# Changing a nanobody against a DUF3293 protein from Acetobacter

The target is a DUF3293 domain-containing protein from Acetobacter.

Target sequence: MGRVRVLSPALFRAYCLTAYRAGALDVRVGRRARNVTERGDIVFLSACNPGGRRYPDRWNGRMMERLSEQLRRYDYIAGEGRLGRWAESLVAARMPLAKSLCLARLFRQNGVVLVRRDQIARLILLR

Starting nanobody, numbered sequentially along the chain: DVQLQASGGGSVQAGGSLRLSCVASQNINRFFTMGWYRQVPGSQRERVALINSVIIRYAGSVEGRFTISRDNAKNSIYLQMNNLKPEDSAVYYCRADDTTYYWGQGTQVTVSS

Every structure and effect described here is a computational prediction, not a measurement.

1. Leu50Phe is predicted to weaken binding. In the starting design, Leu50 in the binder's CDR2 only grazes the target's Asp75, and with phenylalanine the complex has no reliable pose. A large, greasy ring may be a poor neighbour for that acidic side chain.

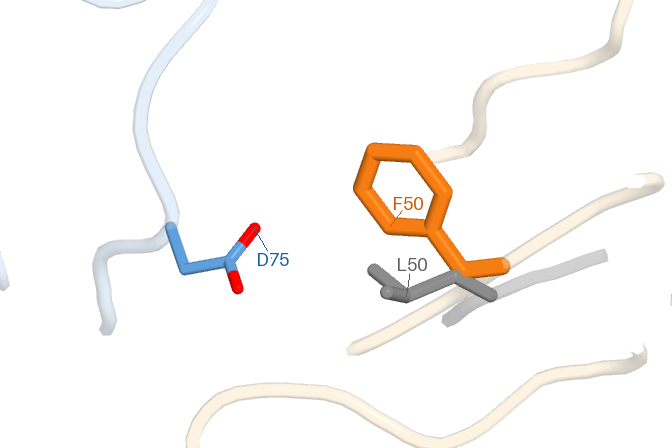
Leu50Phe beside the target's Asp75, with the old side chain in gray, the new one in orange and target residues in blue. Each close-up shows one of several predicted models, with close polar atoms joined by dashes; the text counts only contacts that most of the models share.

2. Asn52Gly ranks higher and becomes the running best. This CDR2 asparagine hydrogen-bonds to the backbone of the target's Tyr76, whereas glycine just brushes Asp75. The pose shifts, and the binder's Ile55 comes to rest against the target's Arg72, Arg73 and Tyr74. In exchange, the binder gives up Arg30's backbone hydrogen bond with Ala24, Arg47's salt bridge with Asp75 and Val54's packing against Tyr76. Removing the side chain may let the loop settle into a better fit.

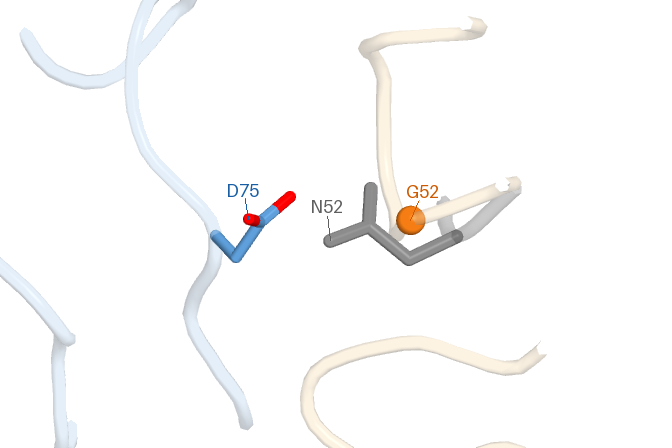
Asn52Gly, superimposed near the target's Asp75.

3. With Phe32Leu, predicted binding is much weaker. Phe32, in CDR1, lies against a largely hydrophobic patch of the target's strands, touching Ile42, Asp75, Tyr76, Ile77, Ala92, Ala93 and Arg94. The leucine variant cannot be placed with confidence, which suggests that a smaller hydrophobic group is no substitute for the broad, flat ring.

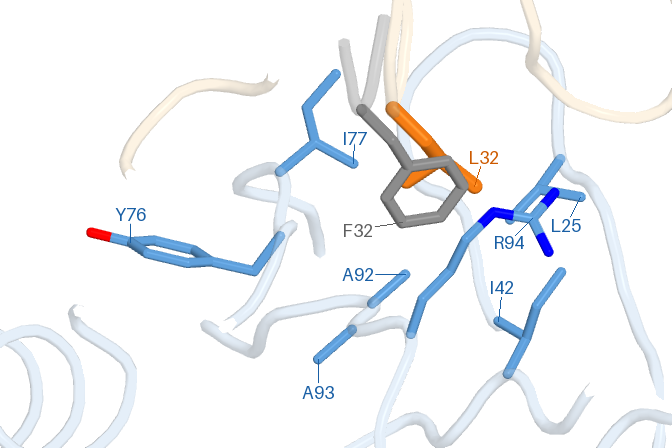
Phe32Leu among the target's Leu25, Ile42, Tyr76, Ile77, Ala92, Ala93 and Arg94.

4. Ser53Asn is predicted to be advantageous and is carried forward. Serine at this CDR2 position hardly reaches the target's Tyr76, but the longer asparagine hydrogen-bonds to its backbone. An amide suits the exposed backbone groups of a strand, and this bond plausibly replaces the one Asn52 used to make. The binder's Thr99 also gains packing against the target's Asn35.

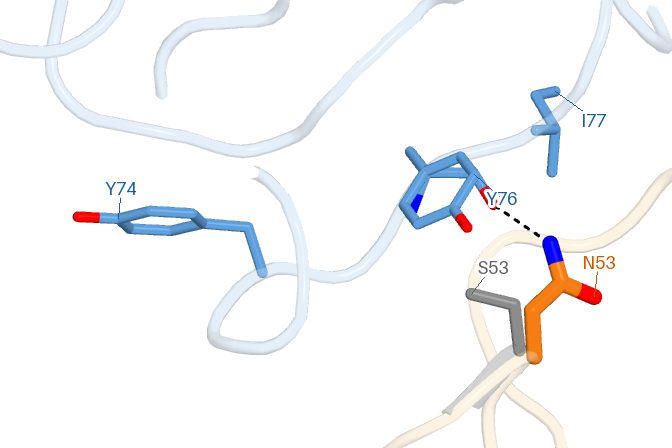
Ser53Asn with the target's Tyr74, Tyr76 and Ile77.

5. Asp98Tyr ranks far lower than the running best. In CDR3, the aspartate's backbone hydrogen bond to the target's Arg94 gives way to a backbone-to-backbone bond with Ala24. Over in CDR2, Asn53 loses its bond to the target's Tyr76, and Ile55 leaves Arg72 and Arg73 for Asp75. The bulky ring seems to unsettle contacts well beyond its own loop.

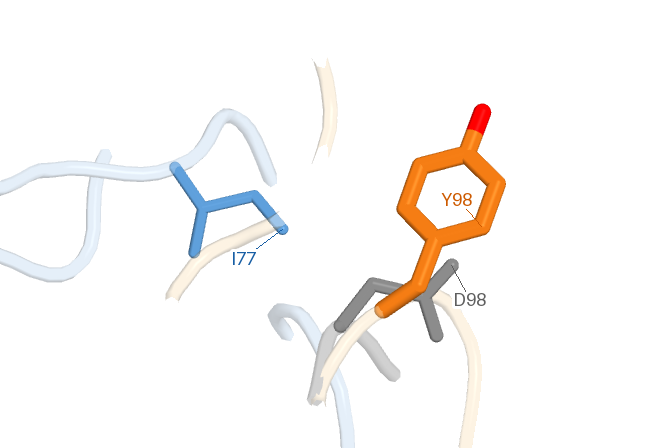
Asp98Tyr, superimposed near the target's Ile77.

6. Arg57Tyr is predicted to be severely damaging. In the running best, this CDR2 arginine forms a salt bridge with the target's Asp75. Tyrosine has no positive charge to offer, and no dependable pose emerges, so the charge pair probably helps hold the binder in place.

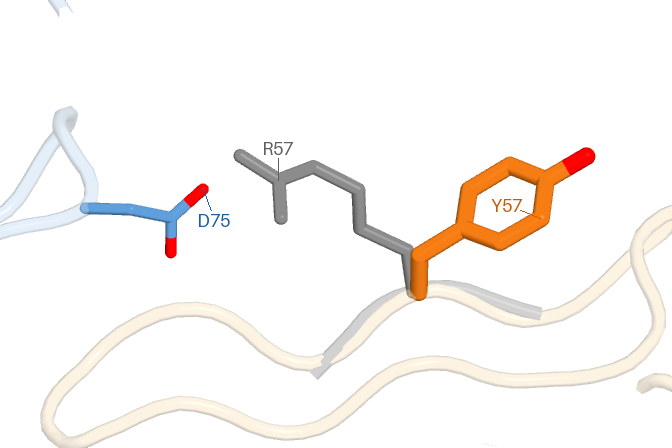
Arg57Tyr, superimposed beside the target's Asp75.

7. Phe32Glu reduces predicted binding. The binder adopts a different pose, with residue 32 away from the hydrophobic patch. The glutamate instead lies against the target's Thr37, Glu38 and Arg39, making backbone-mediated hydrogen bonds with Thr37 and Arg39 and a salt bridge with Arg39. These polar contacts apparently do not repay the loss of the ring's packing.

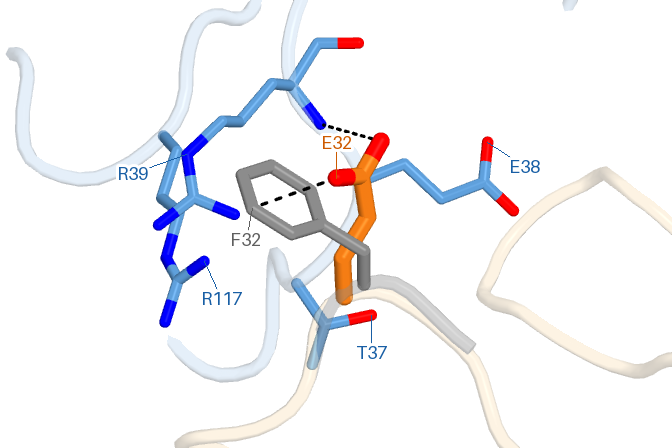
Phe32Glu, superimposed with the target's Thr37, Glu38, Arg39 and Arg117.

8. Predicted binding falls sharply with Phe32Ala, and the pose becomes uncertain. A methyl group can cover little of the surface that phenylalanine spans around the target's Ile42, Ile77 and Ala92. Taken with leucine and glutamate, this points to the aromatic ring as an anchor.

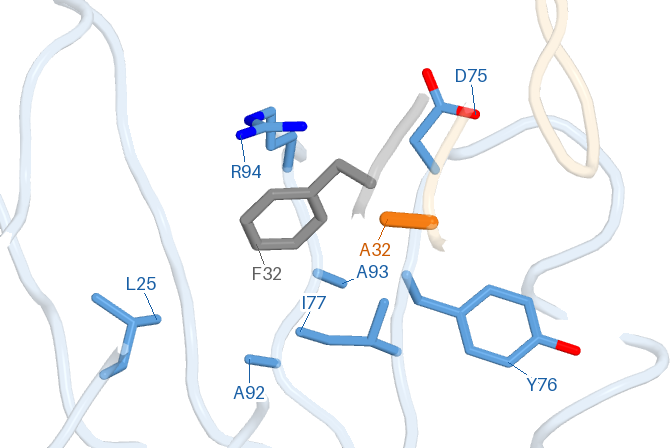
Ala replacing Phe32 near the target's Leu25, Asp75, Tyr76, Ile77, Ala92, Ala93 and Arg94.

9. Asn53Val is predicted to weaken binding greatly. Valine's side chain cannot hydrogen-bond to the backbone of the target's Tyr76, and it only skims that residue and Asp75. The binder also loses Arg57's salt bridge with Asp75 and Thr99's packing against Asn35, so the asparagine may steady more than its immediate surroundings.

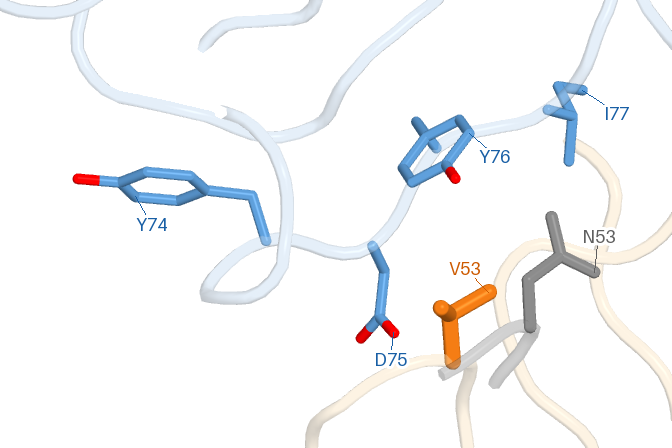
Asn53Val with the target's Tyr74, Asp75, Tyr76 and Ile77.

10. Asn53Leu also ranks far lower, with no trustworthy pose. Leucine is close to asparagine in size and shape but lacks the amide that bonds to the target's Tyr76. The comparison suggests that polarity matters more here than filling space.

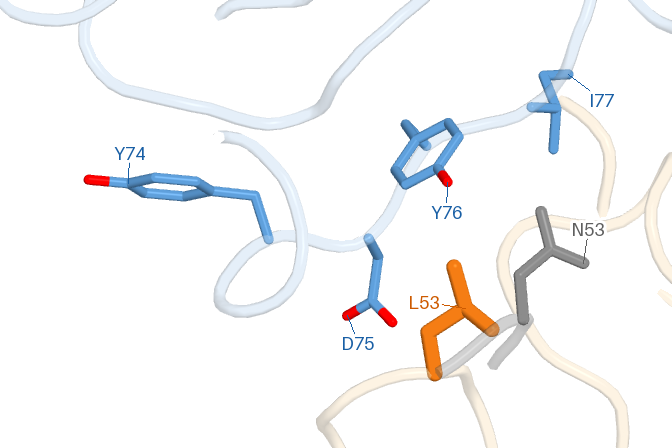
Asn53Leu beside the target's Tyr74, Asp75, Tyr76 and Ile77.

11. For Asn53Phe, predicted binding is again much weaker, and the binder's placement is unresolved. A ring might in principle stack against the target's Tyr76, but it sacrifices the hydrogen bond. Small, medium and large hydrophobic side chains all fare poorly here, consistent with a site that needs a polar partner.

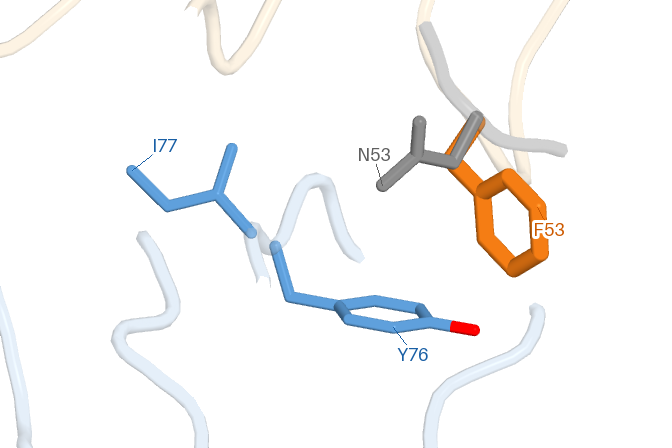
Asn53Phe, superimposed near the target's Tyr76 and Ile77.

12. Thr33Ser improves predicted binding and joins the running best. This CDR1 threonine rests against the target's Asp75, while serine, a methyl group smaller, scarcely meets it. The binder also loses Asp98's backbone bond to the target's Arg94 and Thr99's packing against Ala24 and Asn35. With only losses to show, the contacts do not explain the gain.

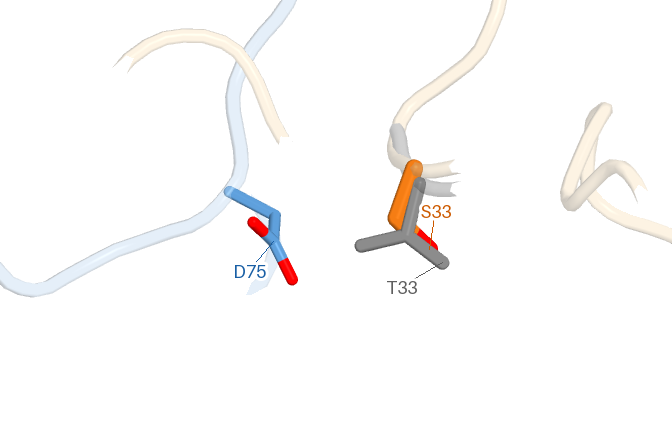
Thr33Ser next to the target's Asp75.

13. Ile55Asn is predicted to strengthen binding, and it is kept. The CDR2 isoleucine packs against the target's Arg73 and Tyr74. Asparagine lets go of Tyr74 but stays against Arg73 and adds a hydrogen bond to its backbone. This target loop seems to prefer a compact polar group to a purely hydrophobic one.

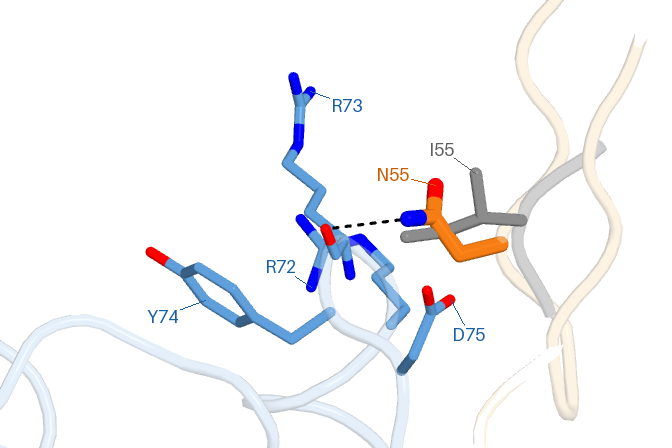
Ile55Asn with the target's Arg72, Arg73, Tyr74 and Asp75.

14. Asp98Ser leaves predicted binding essentially unchanged, so the running best retains aspartate. By now Asp98 makes only glancing contact with the target's Ala24 and Asn35, and serine likewise grazes Ala24. The binder's Arg30 trades packing against Ala24 for a hydrogen bond to the backbone of the target's Gly23. The negative charge looks dispensable, which suggests that tyrosine's earlier problem was bulk.

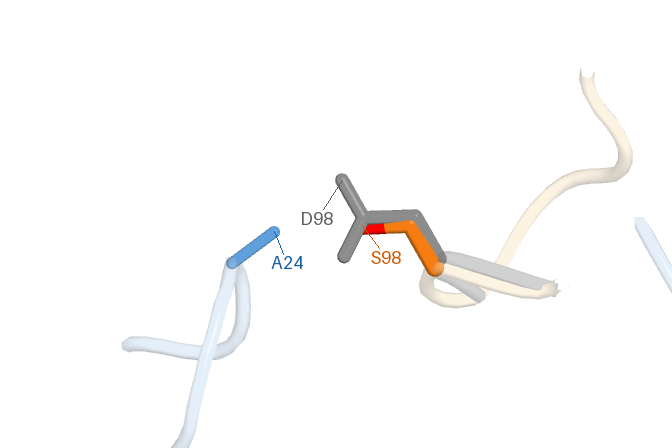
Asp98Ser near the target's Ala24.

15. Thr99Leu is predicted to be tolerated, ranking about level, and is not adopted. Both CDR3 residues pack against the target's Leu25 and Val36 and pair backbone to backbone with Thr37. Leucine exchanges threonine's hydrogen bond to the Asn35 backbone for packing against Ala24 and Asn35, while the binder's Phe32 loses touch with Leu25. The gains and losses appear to cancel.

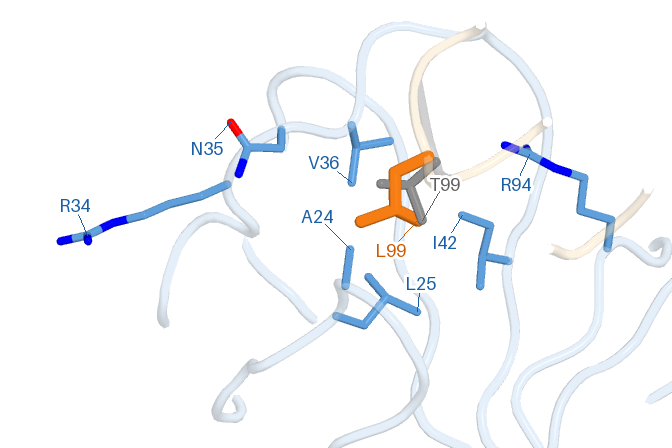
Thr99Leu among the target's Ala24, Leu25, Arg34, Asn35, Val36, Ile42 and Arg94.

16. Asn55Phe ranks far below the running best. Phenylalanine still lies against the target's Arg73, but the hydrogen bond to its backbone is gone, as is the packing of the binder's Asp97 against the target's Arg94. Like the comparison with isoleucine, this suggests that packing alone is not enough at position 55.

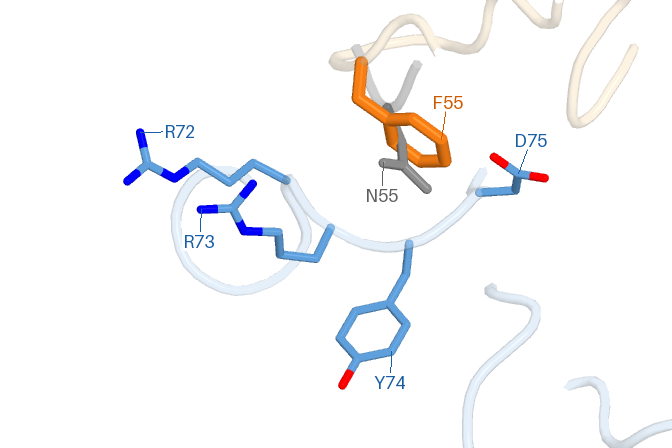
Asn55Phe beside the target's Arg72, Arg73, Tyr74 and Asp75.

The best design overall carries Thr33Ser + Asn52Gly + Ser53Asn + Ile55Asn. It ranks far higher than the starting nanobody, and its interface is predicted with confidence.

Final sequence: DVQLQASGGGSVQAGGSLRLSCVASQNINRFFSMGWYRQVPGSQRERVALIGNVNIRYAGSVEGRFTISRDNAKNSIYLQMNNLKPEDSAVYYCRADDTTYYWGQGTQVTVSS

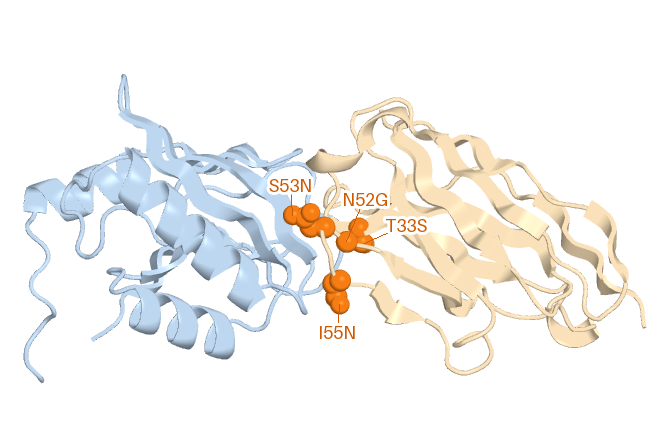
The whole final complex, with the target in pale blue, the binder in pale orange and side chains that differ from the start as orange spheres.

For this target, the predictions favor an aromatic anchor supported by well-placed polar groups. The binder's Phe32 covers the patch formed by the target's Leu25, Ile42, Tyr76, Ile77, Ala92 and Ala93. In CDR2, asparagines at 53 and 55 hydrogen-bond to the target's Tyr76 and the Arg73 backbone, and Arg57 pairs with Asp75. Small residues are preferred nearby, with serine at binder position 33 and glycine at 52.

CDR3 holds the other side of the site. The binder's Thr99 pairs with the backbone of the target's Thr37, and leucine serves about as well there, while position 98 accepts either aspartate or serine. The binder's Asp97 forms a salt bridge with the target's Arg94, and Thr100 hydrogen-bonds to Thr37, though neither position is tested by a change.

The predictions argue against shrinking or charging the binder's Phe32, removing the charge at 57, placing hydrophobic side chains at 53 or 55, and adding aromatic bulk at 50 or 98.